# Side-chain swaps in an antibody Fv against a plant cystatin

The target is a cystatin domain-containing protein from flowering plants (Mesangiospermae).

Target sequence (its residues carry no prefix): MARKSGSLVGGWKPIEDIKDPHVQELGEFAVSEHNKEAKKNLKFDQVVRGDTQVVSGLKYRLVVTAKDGSVKNEYEAIVWEKAWLGFKNLTSFKQL

Starting Fv (heavy chain H: and light chain L:, each numbered sequentially): VH: EVQLVESGGGLVQPGGSLRLSCAASGFTFRSYDMSWVRQAPGKGLEWVSLILSVGYTFYADSVKGRFIISRDNSKNTLYLQMNSLRAEDTAVYYCARVTRKGGMDVWGQGTTVTVSS VL: DIQLTQSPSFLSASVGDRVTITCRASQGIESALAWYQQKPGKAPKLLIYGASSLQSGVPSRFSGSGSGTEFKLTISSLQPEDFATYYCQQYYDLFATTFGQGTRLEIK

In silico complex, binder last:
């Protein structure tokens, strides 16, 4: 659909190339934003899997690994991006 | 050198089908959104379709349900399957690379589709 | 769909003139606007993106301005090679992008 935004049209679709530099950058952005909001000091490691969803833009649901001190944990981040408008926003971040 | 080369145009009867190809080189094809834009003889540019690097597809209302955009990242090739062709689909068809910051920064030379009895 | 209307549709000017082409959008599109040049028999060429950002390799006599609903492309000193048709494009709605109808510029 050429004009869809804000709908659930085309649910979550797995990311084929998880190593894509932009996907990794969004994972890093998510950890950085979480650190600011939650006053944490996680060290981003990598994005290991994820999905996208078409909305008004794209939502990325990413599973990232990040170090909390010496311990590496998995986290789920949801980032909403409209790259062509220079917009991205961390909408959810939780430890798995 | 970044390059896009379209092929597959030709003369086709109304109701017929045609598949256009766009061969990409000189850049990481799988990382870019790609688009088809057409131009009827003596007319302006008309957006036709978009495929995102992540695979979602979008269409102009005038072609929705008849045209199918696809990509094969292993062959660095964009496709447009055109079905149920009409006289008003007669145009030069361009493939174009879409940047993350907006705009279509690389275009092919175009391939001509003529739909006529 | 977001409609773009260019003015004028046709323009004739002399080498050395300052030329301005206007694009108006049917709703606010922030700065998500591109300008293209197309010479006869050739593919379009990106000049400006983001309303005002000059594409690499484009001569500095080209500039873009505006935001919201009104945008302008300016050629500060017209050259013979600038004979072409110019199109604006909105990508505010990337999934339903549209082009203006075009402005044909002829050199006297």

Nothing here is measured in a lab: every structure and every outcome is a computer prediction.

## 1. H:L52R

With the starting Fv as the template, H:L52R makes computed binding go down sharply. The leucine, in CDR-H2, rests against L58 on a target strand. With arginine there, the complex cannot be modelled reliably, so no new contacts can be read. A long, charged side chain is probably a poor substitute in this nonpolar pairing.

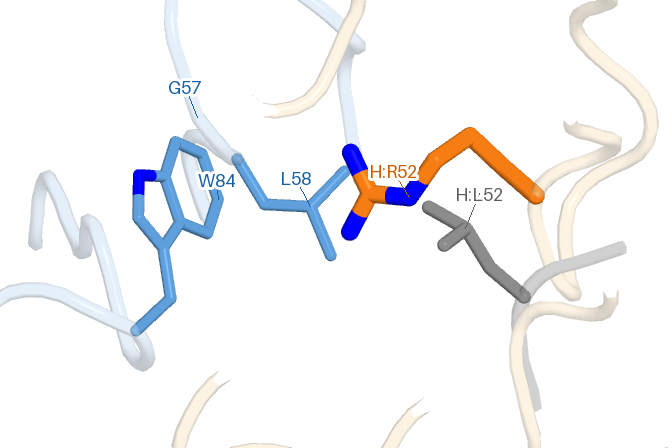
H:L52R near target G57, L58 and W84, with the old side chain in gray, the new one in orange and target residues in blue. Dashes in these pictures mark polar contacts in a single prediction; some don't hold up in repeat predictions, and the text doesn't count them.

## 2. H:G102K

The CDR-H3 swap H:G102K is computed to be highly unfavorable. The glycine only grazes the target's W84, and the lysine design has no dependable binding arrangement. Glycine may matter because it takes up so little room, or because it permits a backbone shape that other residues resist. The template keeps it.

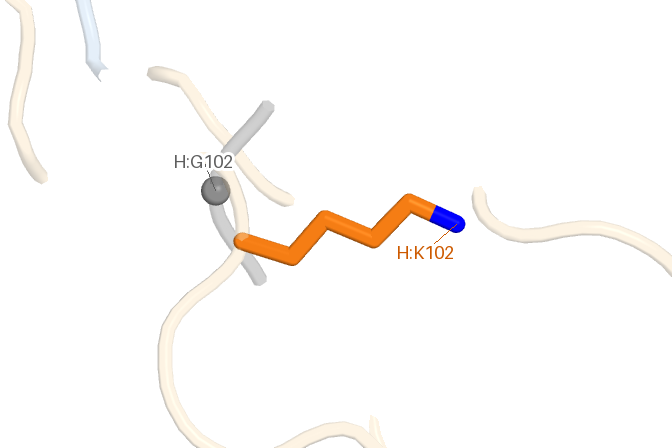
The H:G102K site, with no target residue near enough to be drawn.

## 3. H:T97 and L:T97 numbering asideThe only position changed here is in the light chain, where L:T97I gives a much poorer predicted binder. Neither threonine nor isoleucine at this CDR-L3 position keeps in touch with the target, yet the Fv settles differently. H:Y56 loses packing and a hydrogen bond with T52, and H:V54 loses its backbone hydrogen bond to K13. New contacts, including a salt bridge from L:E30 to K82, do not compensate. The effect is presumably indirect, perhaps through the shape of the loop.

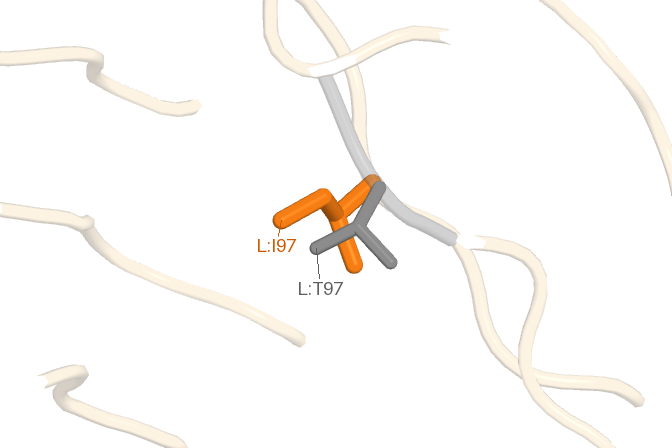
L:T97I, with the old binder overlaid on the new pose and no target residue close enough to show.

## 4. H:Y56Q

The modelled interaction gets far weaker with H:Y56Q. This CDR-H2 tyrosine lies across K13, T52, Q53, V54 and L58 on the target's strands, and hydrogen bonds to both the side chain and backbone of T52. Glutamine retains only the K13 contact and a hydrogen bond to T52. The Fv also moves, gaining contacts with I15, E16 and D20 while H:R100 loses its hydrogen bonds to H22 and W84. A polar group alone seems unable to replace the ring's broad surface.

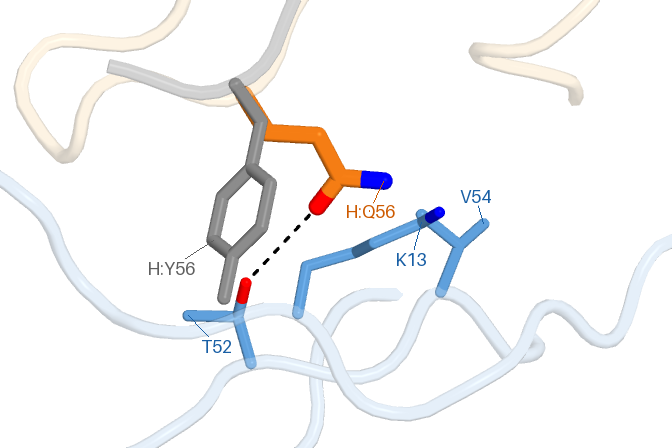
H:Y56Q beside target K13, T52 and V54, with the old binder overlaid on the new pose.

## 5. H:R100S

Computed binding goes down with H:R100S, in CDR-H3. The arginine leans on the target's H22 and hydrogen bonds to it, while its backbone bonds to the backbone of W84. Serine preserves the backbone bond, which needs no particular side chain, but does not reach H22. The Fv also shifts, and L:F95 parts from target V54. Either loss could contribute, and the template is unchanged.

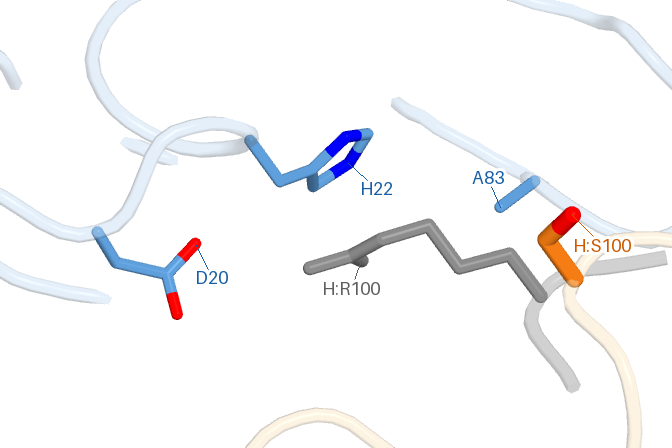
H:R100S with target D20, H22 and A83.

## 6. H:F58Y

H:F58Y adds just a hydroxyl, and it is computed to be strongly unfavorable. The phenylalanine in CDR-H2 sits against target V54, whereas tyrosine merely brushes V54, A2 and R3. Two neighboring contacts go as well: the packing of H:Y56 against T52 and of L:F95 against V54. The hydroxyl may unsettle a snug nonpolar cluster.

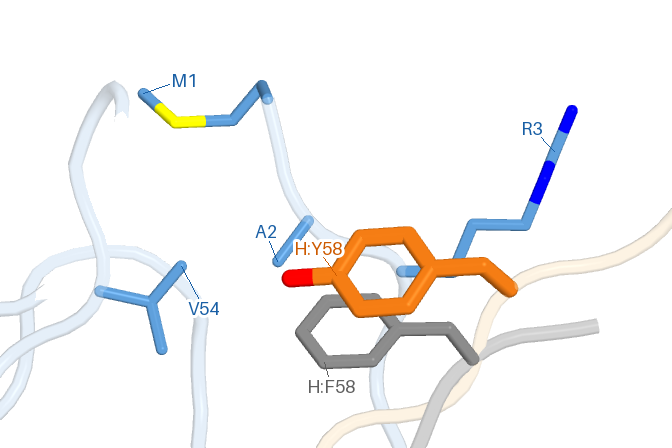
H:F58Y with target M1, A2, R3 and V54.

## 7. H:Y56G

The H:Y56G design is a far poorer predicted binder than the template. Glycine maintains none of the tyrosine's contacts with the target's strands, and the Fv adopts a different orientation. Together with design 4, this suggests that a large side chain here helps fix where the antibody sits.

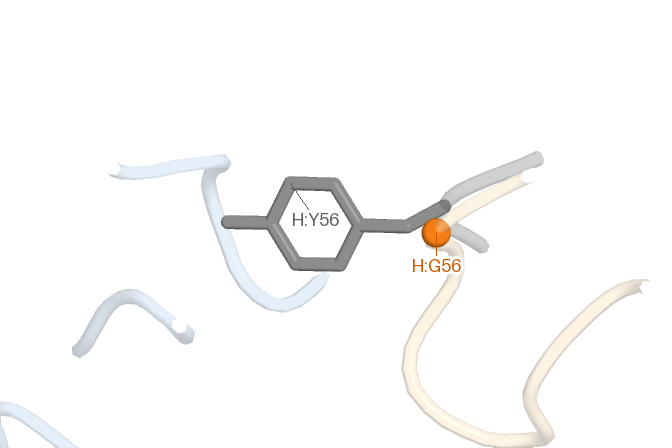
H:Y56G, with the old binder overlaid on the new pose and no target residue within drawing range.

## 8. H:Y56W/H:R100N/L:L94M

With H:Y56W/H:R100N/L:L94M, the modelled interaction gets stronger. Tryptophan keeps a large aromatic face against target K13 and V54 and still hydrogen bonds to T52, though it lacks some of the tyrosine's other contacts. Asparagine gives up H22 but retains the backbone bond to W84. Methionine, in CDR-L3, lies against W84 as the leucine did. Nearby, H:V54 trades its backbone hydrogen bond with K13 for packing against T52.

These contacts do not clearly explain the gain, and this design cannot assign it to one swap. It does show that the H22 contact is dispensable in this combination. All three swaps enter the template.

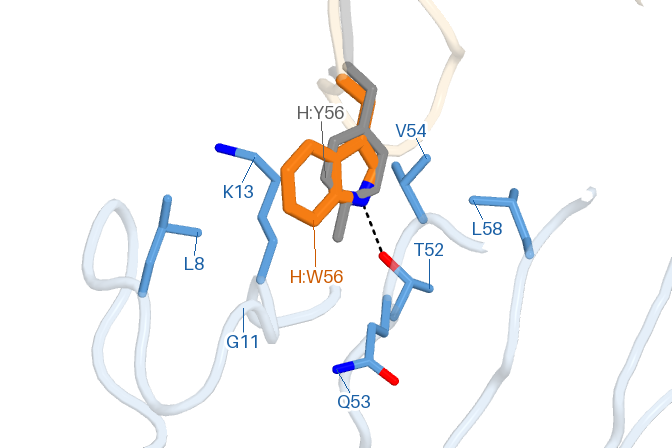
H:Y56W among target L8, G11, K13, T52, Q53, V54 and L58.

## 9. H:R30K/H:F58Y/H:N100D

Computed binding falls steeply with H:R30K/H:F58Y/H:N100D. In the template, H:R30 in CDR-H1 forms a salt bridge with D17, H:F58 touches target V54, and H:N100 bonds to the W84 backbone. The new design yields no trustworthy arrangement to compare. H:F58Y was already unfavorable alone and may be enough to account for this, leaving the effects of the lysine and aspartate unknown.

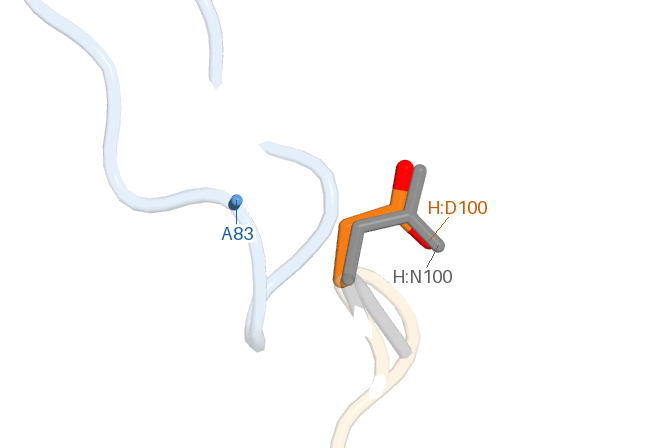
H:N100D next to target A83.

## 10. H:G55L

H:G55L, in CDR-H2, makes computed binding go up. The glycine only skims K13, while leucine reaches E16 on a target loop and rests against it. Although glutamate ends in a charge, the carbon atoms leading to it can accept a nonpolar neighbor. Across the interface, L:F95 also picks up a contact with L58. The leucine appears to use space that glycine left empty, and this design becomes the template.

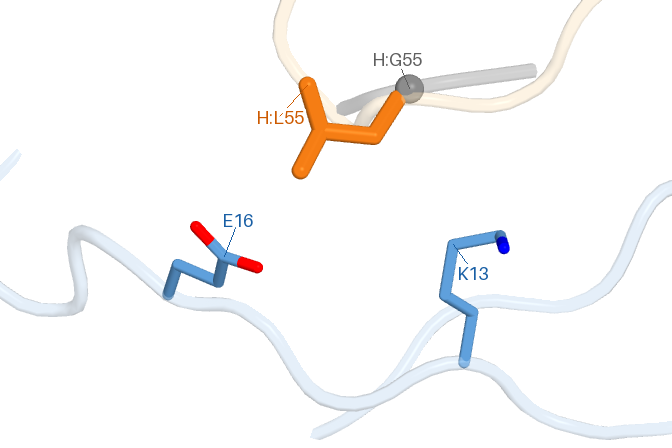
H:G55L with target K13 and E16.

## 11. H:G55L template with L:Y91L

The swap L:Y91L produces a much poorer predicted binder. The CDR-L3 tyrosine lies against W84, on a target helix. Leucine loses that packing and shows a backbone hydrogen bond to W84 instead. H:N100 loses its own backbone bond to W84, and L:F95 leaves L58. Being hydrophobic is apparently not enough here, perhaps because a branched side chain fits the flat tryptophan poorly.

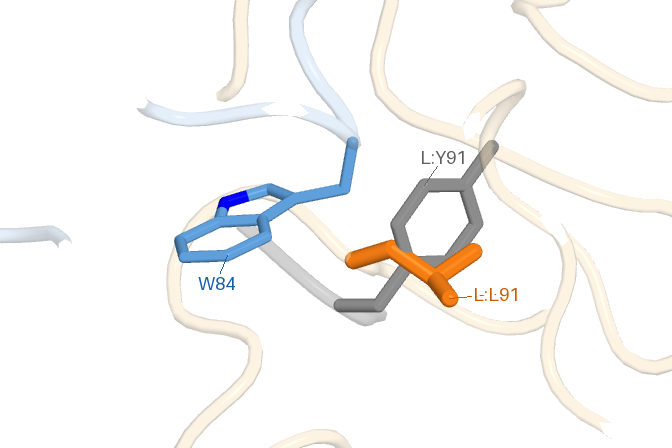
L:Y91L beside target W84.

## 12. H:W56Y

Restoring the original tyrosine with H:W56Y is computed to be very unfavorable. The template's tryptophan touches L8, K13, Q53 and V54 and hydrogen bonds to T52. Tyrosine touches S7, K13, T52, V54 and L58, and regains the bond to the T52 backbone. Its own contacts look ample, but H:L55 comes away from E16 and L:F95 from L58.

This single swap shows that tryptophan is preferred in the current template, possibly because it holds its neighbors in better positions. A residue's own contacts can be a misleading guide to its value.

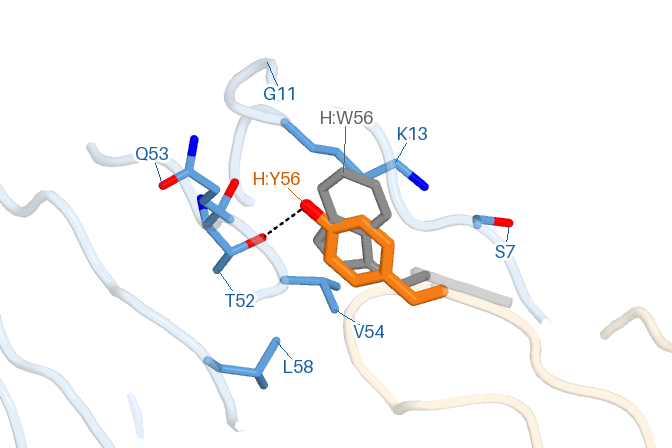
H:W56Y among target S7, G11, K13, T52, Q53, V54 and L58.

## 13. L:Y91Q

The modelled interaction gets weaker with L:Y91Q, though less drastically than with leucine. Glutamine still lies against W84, and the backbone bond from H:N100 survives, but L:F95 loses touch with W84. The flat amide may partly imitate the ring without fully supporting the residues around it. Tyrosine stays in the template.

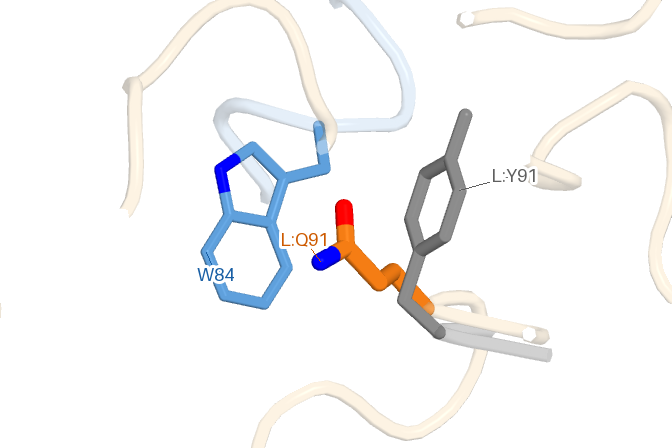
L:Y91Q beside target W84.

## 14. H:W56E/L:Y92M/L:F95T

H:W56E/L:Y92M/L:F95T sends computed binding far down. Three aromatic contacts are replaced at once: H:W56 on the strands, L:Y92 against L85, and L:F95, which spans target V54, G57, L58 and W84. No reliable complex emerges. Losing so much nonpolar surface is a plausible cause, but the share of each swap cannot be separated.

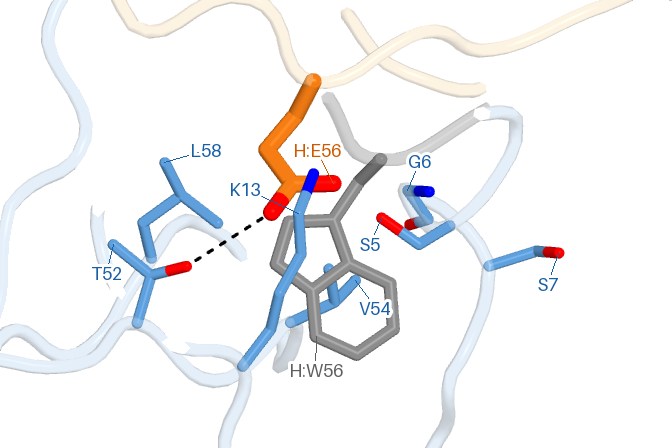
H:W56E with target S5, G6, S7, K13, T52, V54 and L58.

## 15. H:R30S/H:L55V/L:Y92E

The combination H:R30S/H:L55V/L:Y92E is a far poorer predicted binder. Serine cannot form the salt bridge with D17. Valine, shorter than leucine, misses E16 and only grazes K13. Glutamate keeps the backbone hydrogen bond to W84 but lacks the tyrosine's contact with L85, and L:F95 also slips off L58. Each swap removes a contact, so none can be singled out.

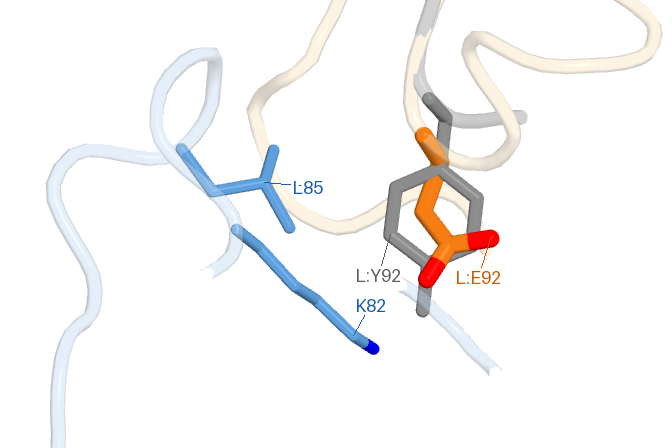
L:Y92E near target K82 and L85.

## 16. L:Y91H

With L:Y91H, the modelled interaction becomes much weaker. Histidine hydrogen bonds to the backbone of W84 instead of lying against that residue, and the backbone bond from H:N100 to W84 disappears. The smaller, more polar ring therefore seems no substitute for tyrosine. Of the three replacements at this position, the two that lose both the W84 packing and the H:N100 bond fare worst.

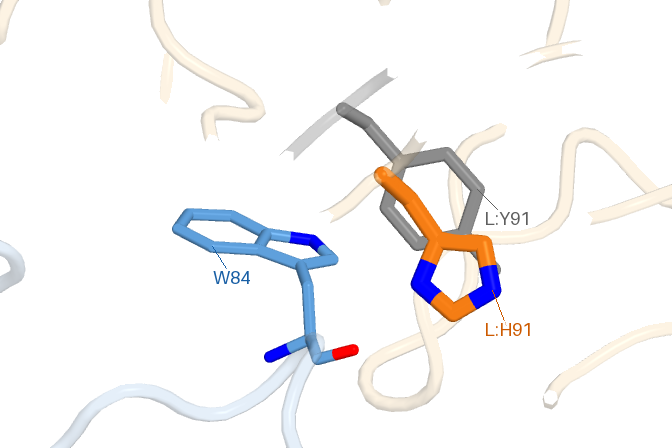
L:Y91H beside target W84.

## 17. H:F58L/L:Y92R/L:F95Y

H:F58L/L:Y92R/L:F95Y is computed to be heavily unfavorable. The leucine no longer holds onto target V54, and the arginine keeps the backbone bond to W84 but loses L85. The new tyrosine touches V54 and V55, abandoning G57, L58 and W84. The Fv repositions, gaining a few contacts, such as a hydrogen bond from L:D93 to S56, while H:S31 loses its bond to D20. The combined swaps appear to loosen the grip on the target's nonpolar residues, though their separate effects are unknown.

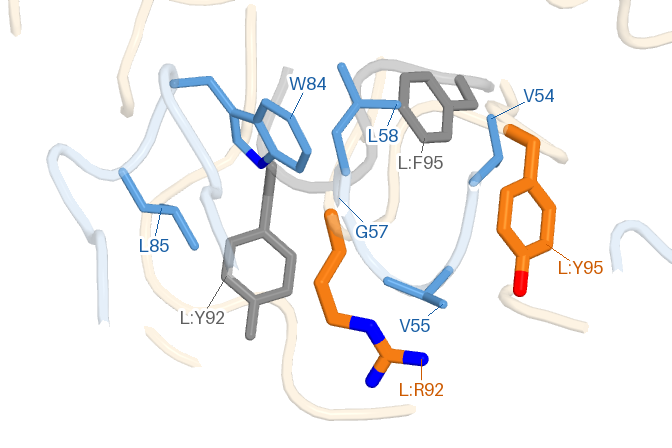
L:F95Y and L:Y92R with target V54, V55, G57, L58, W84 and L85.

## The final design

The best predicted binder is design 10, which carries H:G55L/H:Y56W/H:R100N/L:L94M. Its computed binding is better than that of the starting Fv, and its interface is modelled with confidence.

Final Fv: VH: EVQLVESGGGLVQPGGSLRLSCAASGFTFRSYDMSWVRQAPGKGLEWVSLILSVLWTFYADSVKGRFIISRDNSKNTLYLQMNSLRAEDTAVYYCARVTNKGGMDVWGQGTTVTVSS VL: DIQLTQSPSFLSASVGDRVTITCRASQGIESALAWYQQKPGKAPKLLIYGASSLQSGVPSRFSGSGSGTEFKLTISSLQPEDFATYYCQQYYDMFATTFGQGTRLEIK

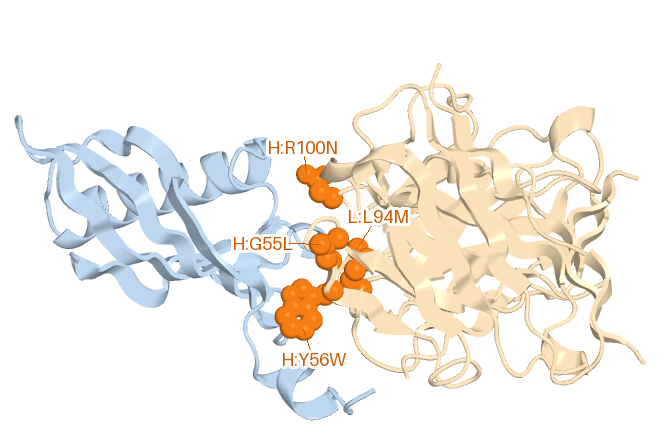
The whole final complex, with the target in pale blue, the binder in pale orange and side chains that differ from the start as orange spheres.

## What this target wants from a binder

The predictions favor large, well-fitted side chains over two neighboring patches. On the strand surface formed by K13, T52, Q53, V54 and L58, they favor tryptophan at H:56, flanked by leucine at H:52 and phenylalanine at H:58. Leucine at H:55 extends this contact to E16.

Around W84 and L85, they favor tyrosine at L:91 and retain L:Y92, L:M94 and the backbone hydrogen bond from H:N100. L:F95 links the two patches. At the edge, H:R30 and H:S31 supply polar partners for D17 and D20. Apart from L:91 and H:100, these positions were changed only in combination or not at all, so their individual preferences are less certain.

The predictions disfavor shrinking H:56 or L:91, adding a hydroxyl at H:58, and placing a long, charged side chain at H:52 or H:102. They also favor leaving L:T97 alone, even though it lies off the contact surface. Throughout, new hydrogen bonds do not make up for lost packing against these two patches.